User: What surface of the target, a bacterial glyoxalase, does this nanobody cover?

Target sequence: MDHAVVHFEIVGDDPEALAQFYTELLGWKIEKMPGFTDYWAIDTGGEGPMGGMMKREAPQQTGLNYVAVEDVEGYAAKAVELGGQMVMGKTEVQGMGWFCVIIDPQGNPFGIWQCMEQQGCCCGCDTE

Starting nanobody: EVQLVESGGGLVQAGGSLRLSCVASGITLSTYMVAWYRQPPGNERDWVATIKLDITSYADSVKGRFTVSRDNAKNTLYLQMNSLEPEDTATYYCWDFAYQIWGQGTLVTVSS

This is the structural model for those sequences.
């Protein structure tokens, strides 16, 4: 129903050092995801969105914010009609849901996310 | 200095195959997200395929026929195109998320 941000991403030149900064400042739990190159999961410890952290590959690079939607295919098609550009079509993340990546009409990349089945641990939650 | 260069395009008959390459120079090809697009003559640029981390995604019109892959050692993104149709005729571009840059394109013409 609400189209809230459900996943955020942070980029850093030294993700391990940056993870320590956020852990000391905010108490976040940040762990490198097995099976992915240079991607860390951020557990904020609350009811708010979880995040990700990745290594900066270009000076101007930013992370994506992911917004919850009911239907990623429908919202992606609408985004293109509104002047956006598809970057990645409907893609399943096993056990969690589906996402698309889009660039808005002013060149900002963002994600949209459709939760699968699991209550309480939706969109950006770590899986076990 | 920083550029993406596509190659491997050409004329092919319907039902044929081509493999496109996109070589990055001056930068390392993004390990986070890279994509292929195409622009048919007189039309808008369309999304074709993306690798994000190790996850691939394809436009419906190419699913089962096209395969995107990369070779990090060669700093190269590939697009294997099988069962080509005349509707696949387009200039194909690669795109790097981190630098948000495009290649110059390689033309694919599929004749019936």
């Amino acid at each position: 129903m609400d189209h809230a941000v459900v996943h955020f991403e942070i980029v850093g030149d030294d993700p391990e050092a940056l993870a320590q900064f956020y852990t000391e400042l905010l108490g976040w739990k940040i762990e490198k995801m097995p099976g992915f190159t240079d991607y860390w999961a951020i557990d904020t410890g609350g009811e708010g969105p979880m995040g990700g952290m990745m290594k900066r590959e270009a000076p101007q690079q930013t992370g994506l914010n992911y917004v919850a939607v009911e239907d990623v295919e429908g919202y992606a098609a609408k985004a293109v009609e509104l002047g956006g550009q598809m970057v990645m079509g409907k893609t399943e993340v096993q056990g969690m849901g589906w996402f698309c990546v889009i660039i808005d009409p002013q060149g900002n990349p963002f994600g949209i996310w459709q939760c699968m089945e699991q209550q309480g641990c939706c969109c950006g939650c770590d899986t076990e | 200095e920083v550029q993406l260069v596509e190659s491997g395009g050409g004329l092919v008959q319907a039902g044929g195959s081509l493999r496109l390459s996109c070589v990055a120079s001056g930068i390392t090809l993004s390990t986070y997200m890279v994509a292929w697009y195409r622009q048919p003559p007189g039309n808008e640029r369309d999304w074709v395929a993306t690798i994000k981390l190790d996850i691939t995604s394809y436009a419906d019109s190419v699913k089962g026929r096209f395969t995107v892959s990369r070779d990090n050692a060669k700093n190269t993104l590939y697009l294997q195109m099988n069962s080509l149709e005349p509707e696949d005729t387009a200039t194909y571009y690669c795109w790097d998320f981190a630098y948000q840059i495009w290649g110059q394109g390689t033309l694919v013409t599929v004749s019936s």

Model: It covers a largely hydrophobic face of strands, including the target's V87, M88, F99 and V101, bordered by loops carrying F36 and E57. Numbering is sequential along each chain, and mutations are always the binder's. All structures and binding outcomes here are computed, not measured.

User: Does binding rise after I55L?

Model: Yes, it is predicted to rise. This CDR2 side chain leaves the target's M88 for T91 and F99, while binder D54 gains contact with target F36. Leucine's different branching may suit that neighboring patch. This becomes the working design.

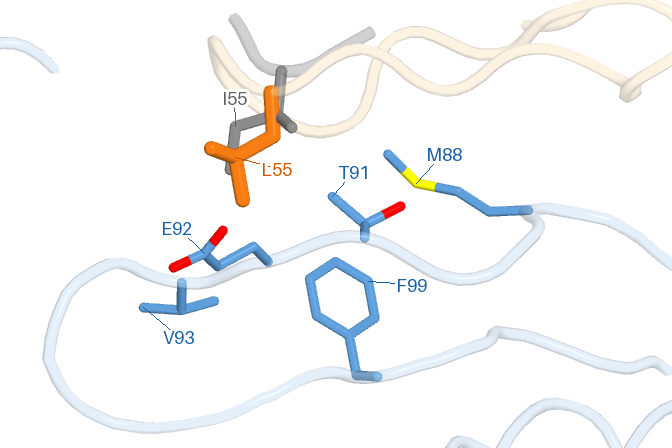
I55L near the target's M88, T91 and F99, with the old side chain gray, the new orange and target residues blue. Dashes in these pictures mark polar contacts in a single prediction; the text goes by what most predictions agree on, which may be fewer bonds.

User: What is the expected effect of T50I+D54E?

Model: Much weaker predicted binding. In CDR2, E54 adds a hydrogen bond to the target's T37, but I50 lacks the hydroxyl that bonded to the target's V87 backbone. Leaving that backbone unpaired may be costly, though neither mutation is tested alone.

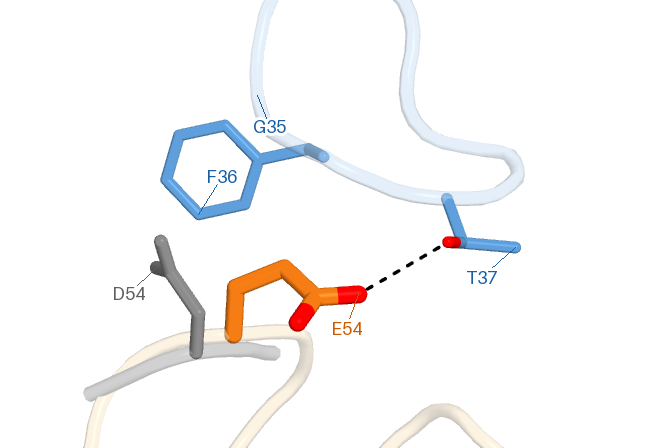
D54E beside the target's F36 and T37.

User: How does S57T affect binding?

Model: Negatively, in the prediction. The binder's CDR2 serine hydrogen-bonds to the target's T91 and G89 backbone. Threonine trades both for the K90 backbone, suggesting that even one extra methyl disturbs the fit.

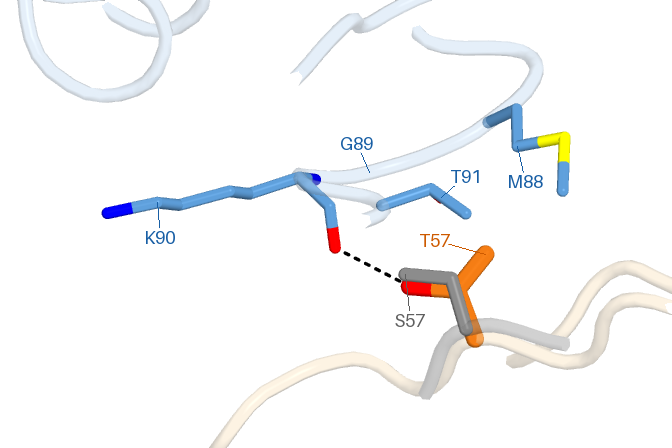
S57T beside target residues M88 to T91.

User: Claim: L29I+Y32D binds better than the working design. Agree?

Model: Disagree; predicted binding is about equal. In CDR1, position 29 hardly reaches the target either way. D32 rests against target E57, giving up tyrosine's hydrogen bond to E9 and packing on Y39, M54 and L64. New packing by binder M33 and T50 may compensate.

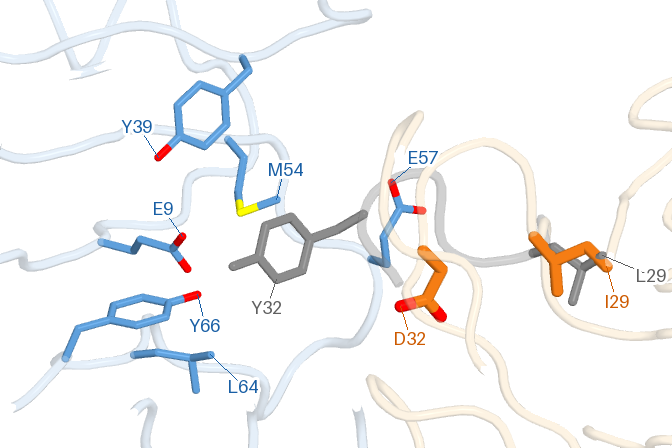
Y32D and L29I with the target's E9, Y39, M54 and E57.

User: Does L53V+Y99I raise binding?

Model: No, predicted binding falls sharply. Binder L53 lies against the target's F36 and Y39, and CDR3's Y99 against A58 and P59. Both smaller replacements only graze the target, so lost hydrophobic coverage is a plausible cause.

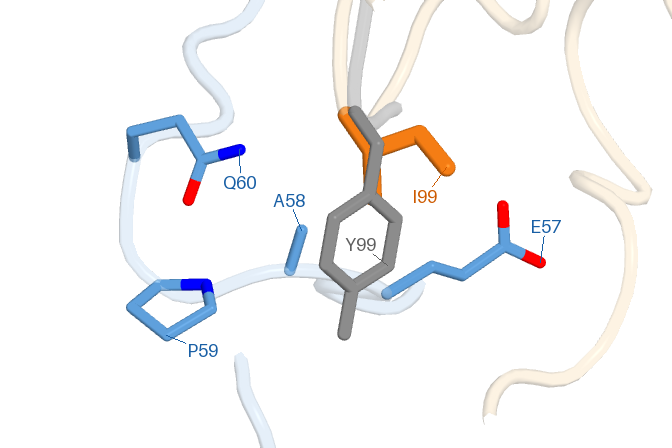
Y99I beside the target's A58, P59 and Q60.

User: What should I expect from T31K+Y32N+W95Y?

Model: A large drop in predicted binding. K31 swaps hydrogen bonds to target E57 for a salt bridge with D38. N32 loses tyrosine's contacts, and CDR3's Y95 loses tryptophan's packing on target V87 and I103. One salt bridge apparently cannot replace all that.

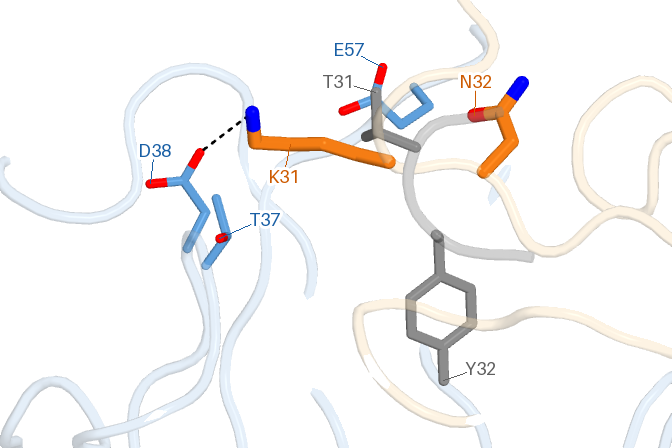
Y32N and T31K near the target's D38 and E57, with the old binder laid onto the new pose.

User: What's the effect of T31L+D54V, briefly?

Model: Neutral, as modelled. L31 loses the side-chain hydrogen bond to target E57 but keeps the backbone one, and V54 still touches target F36. Both positions seem to tolerate these hydrophobic replacements.

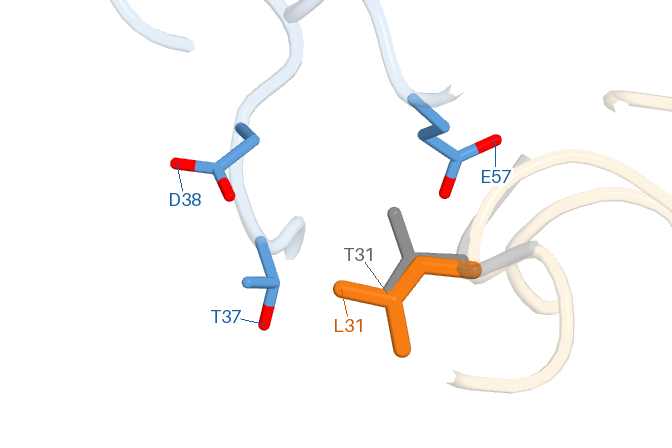
T31L near the target's T37, D38 and E57.

User: I claim S30G+D54F is a better binder. Agree?

Model: Disagree; it is predicted to bind worse. Glycine removes a CDR1 hydrogen bond to target E57, while phenylalanine finds no partner beyond target F36. Binder Y32, K52 and F97 also lose some packing, so the cost may be spread out.

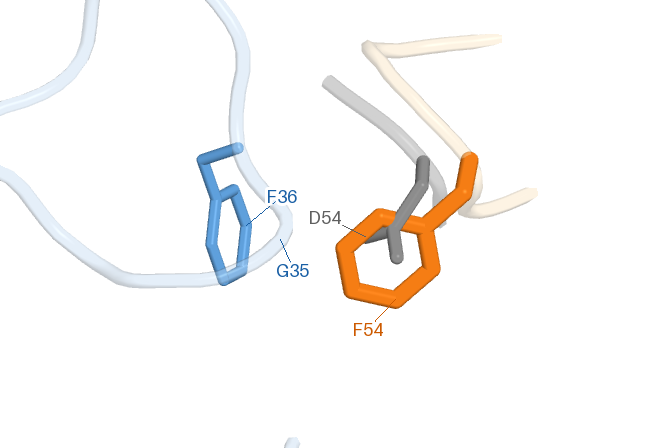
D54F beside the target's G35 and F36.

User: Does binding go up with L29S+S57L?

Model: No, it is predicted to fall steeply, and the pose is too uncertain to read contacts. Binder L29 contributes little contact beforehand, so I suspect leucine at 57, which adds bulk and removes the hydroxyl beside target G89.

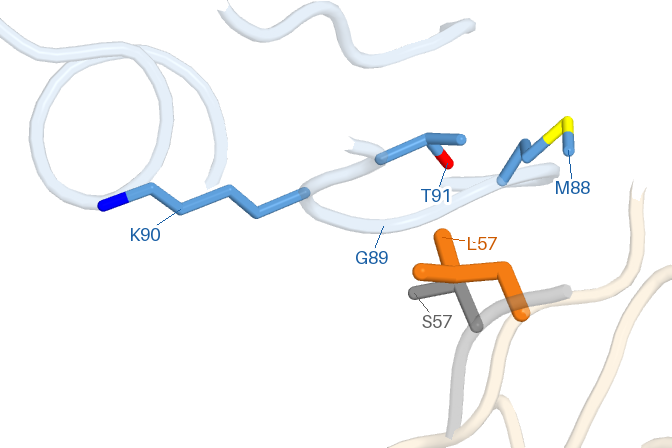
S57L with target residues M88 to T91.

User: What is Y32A+S57W expected to do?

Model: Diminish binding greatly, by prediction, with no reliable placement on the target. Alanine removes the ring that lies on target Y39 and M54, and tryptophan probably crowds the stretch around G89. Either could contribute.

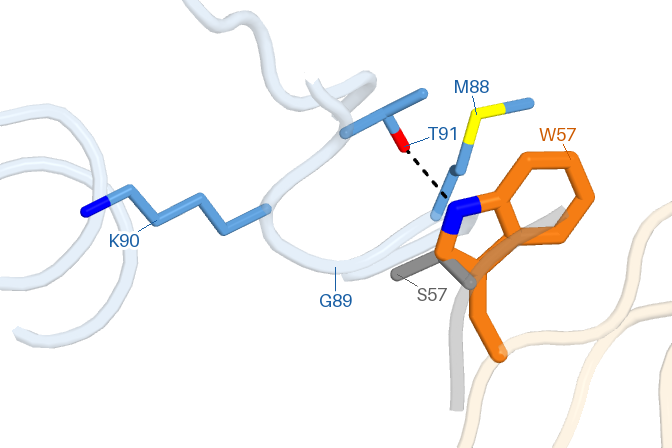
S57W with the target's M88, G89 and T91.

User: In short, what does T31E+L55M+F97W do?

Model: The predicted effect is negative. M55 keeps the target's T91 and F99, and CDR3's W97 keeps Q61, L64 and P109. E31 loses a side-chain hydrogen bond to target E57 and brings a like charge nearby. Repulsion is possible, but the contacts don't settle it.

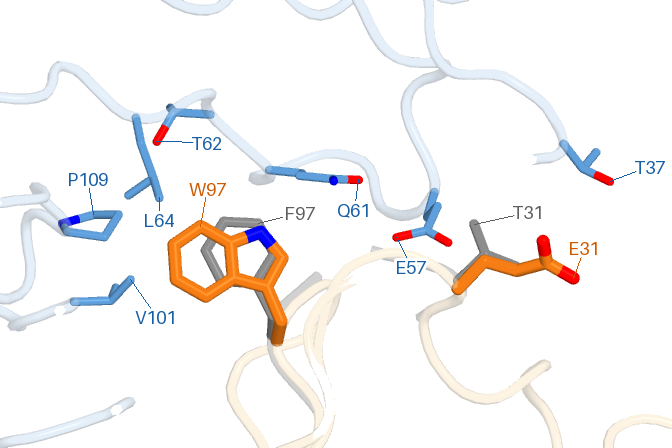
F97W and T31E with the target's E57, Q61, L64 and P109.

User: Claim: L53W+Y99W beats the working design. Agree?

Model: Agree, it is predicted to bind better. W53 keeps target Y39 but loses F36. W99 retains the packing on target A58 and P59 and adds a backbone hydrogen bond to Q60. Broader rings may cover these loops better, though their separate shares are unknown. Both mutations join the working design.

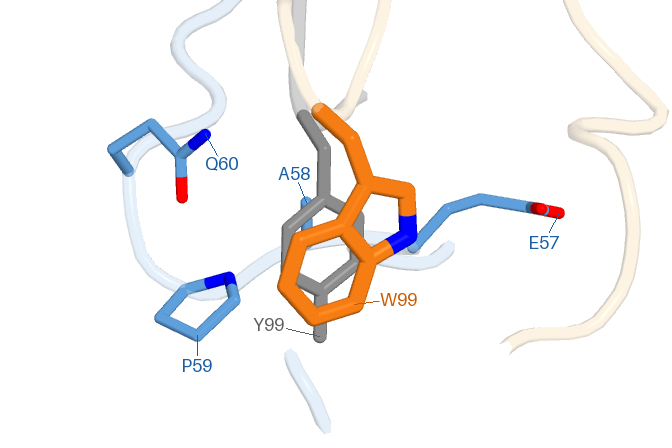
Y99W beside the target's A58, P59 and Q60.

User: Does binding rise after T31R+T50R+S57W?

Model: No, predicted binding drops heavily, and no trustworthy pose emerges. Binder T50 and S57 bond to the target's backbone at V87 and G89. Arginine and tryptophan are probably too large for such close approaches.

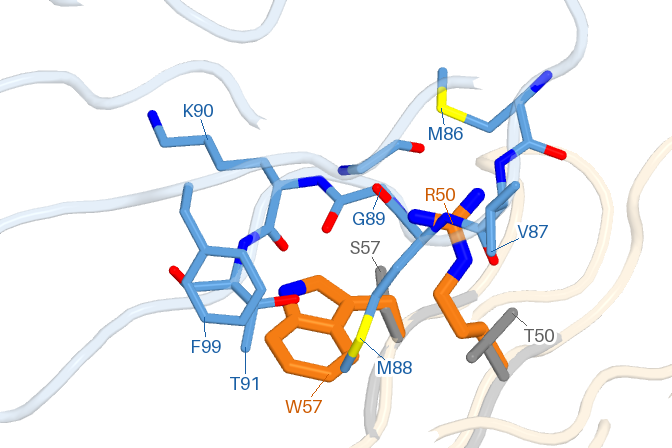
S57W and T50R near target residues V87 to G89, with the variant laid onto the earlier design's pose.

User: And the expected effect of L55I+S57Y+A98R?

Model: Far weaker predicted binding, with the complex again uncertain. Binder S57 gives way to a ring, and CDR3's A98, whose backbone bonds to target Q60, to a long charged chain. Crowding at either site is plausible.

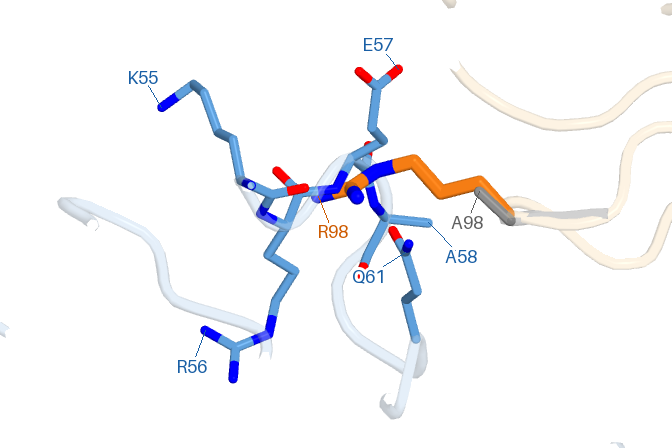
A98R near the target's E57, A58 and Q61, with the variant laid onto the earlier design's pose.

User: The effect of V34N+K52M+L55I?

Model: Positive, as computed. M52 loses lysine's hydrogen bond to target Y66 but still packs on M88 and F99, where an uncharged chain may sit more comfortably. I55 returns to target M88, position 34 makes no lasting contact, and binder W53 gains a bond to the target's T37 backbone. No single mutation can take the credit; all three enter the working design.

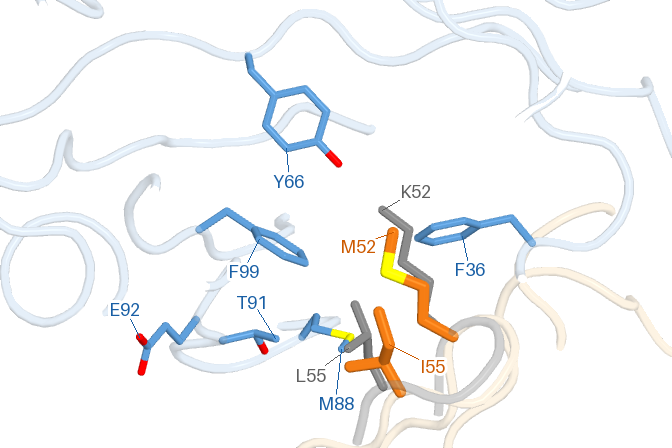
K52M and L55I near the target's Y66, M88 and F99.

User: Claim: A98V makes a better binder. Agree?

Model: Disagree; predicted binding is worse. Valine touches the target's A58 and Q61 as well as E57, yet binder S30, Y37 and W53 each lose a hydrogen bond. The added bulk may nudge the whole nanobody.

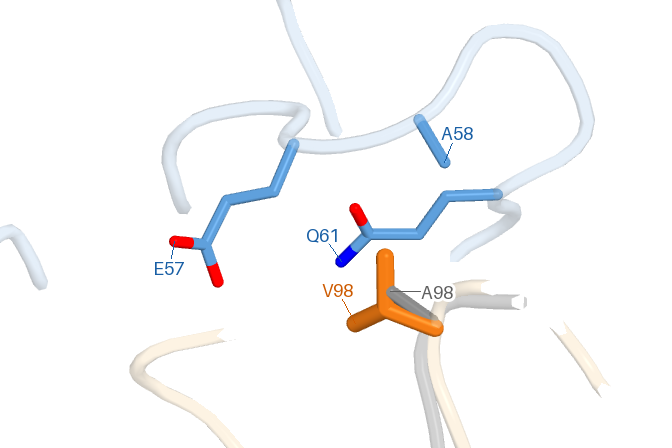
A98V beside the target's E57, A58 and Q61.

User: Does W53L+I55L+W99Y increase binding?

Model: No, it is predicted to decrease. L53 keeps only target F36, losing T37 and Y39, and Y99 loses the backbone bond to target Q60. L55 regains target T91 and F99, apparently not enough. This supports the value of the tryptophan pair.

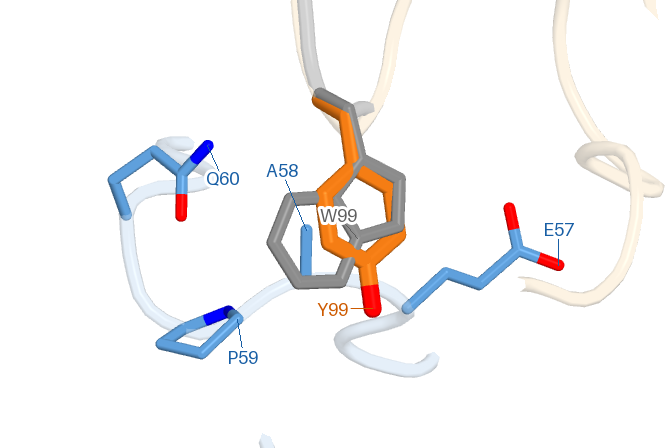
W99Y beside the target's A58, P59 and Q60.

User: What effect is expected from T31I+S57Y?

Model: A large predicted loss, without a dependable pose. Leucine at binder position 31 is tolerated in another variant, whereas every replacement of S57 accompanies a decline, so tyrosine is the likelier cause.

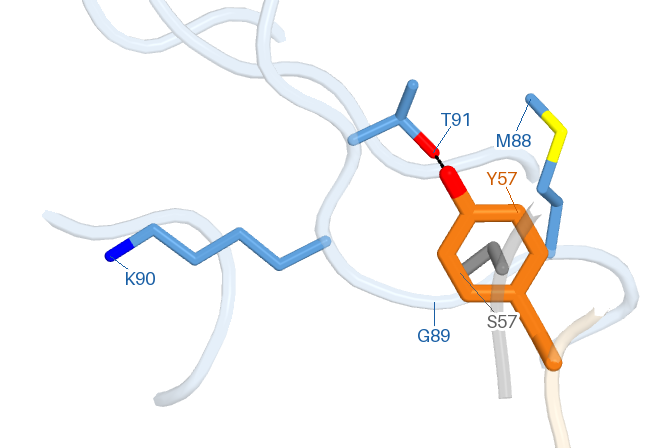
S57Y with target residues M88 to T91.

User: Which design is best overall?

Model: The one carrying V34N+K52M+L53W+Y99W, with I55 restored. It is predicted to bind far better than the start, with a confidently modelled interface.

Its sequence: EVQLVESGGGLVQAGGSLRLSCVASGITLSTYMNAWYRQPPGNERDWVATIMWDITSYADSVKGRFTVSRDNAKNTLYLQMNSLEPEDTATYYCWDFAWQIWGQGTLVTVSS

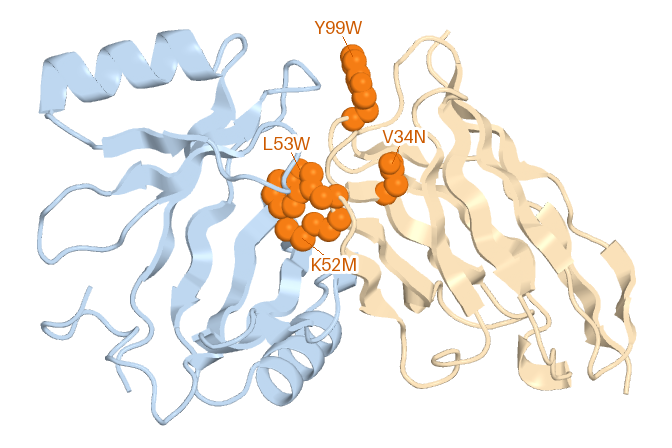
The final complex, target pale blue and binder pale orange, with side chains that differ from the start as orange spheres.

User: What does this target want from a binder?

Model: The predictions favor hydrophobic cover over the target's strands: binder M33, W47 and W95 around V87, F97 on L64 and P109, and M52 and I55 on M88. Leucine also serves at 55, depending on its neighbors. At the loops they favor paired tryptophans, binder W53 against F36, T37 and Y39, and W99 against A58 and P59.

They also favor small hydroxyl side chains, binder T50 and S57, to pair with the target's backbone at V87 and G89. Framework Y37 bonds to target Q85, and binder S30 and T31 to target E57, although 31 allows some change.

The predictions argue against enlarging binder positions 50, 57 or 98, or shrinking 53, 95 or 99. Apart from S57 and A98, that evidence comes from combined mutations and is less certain.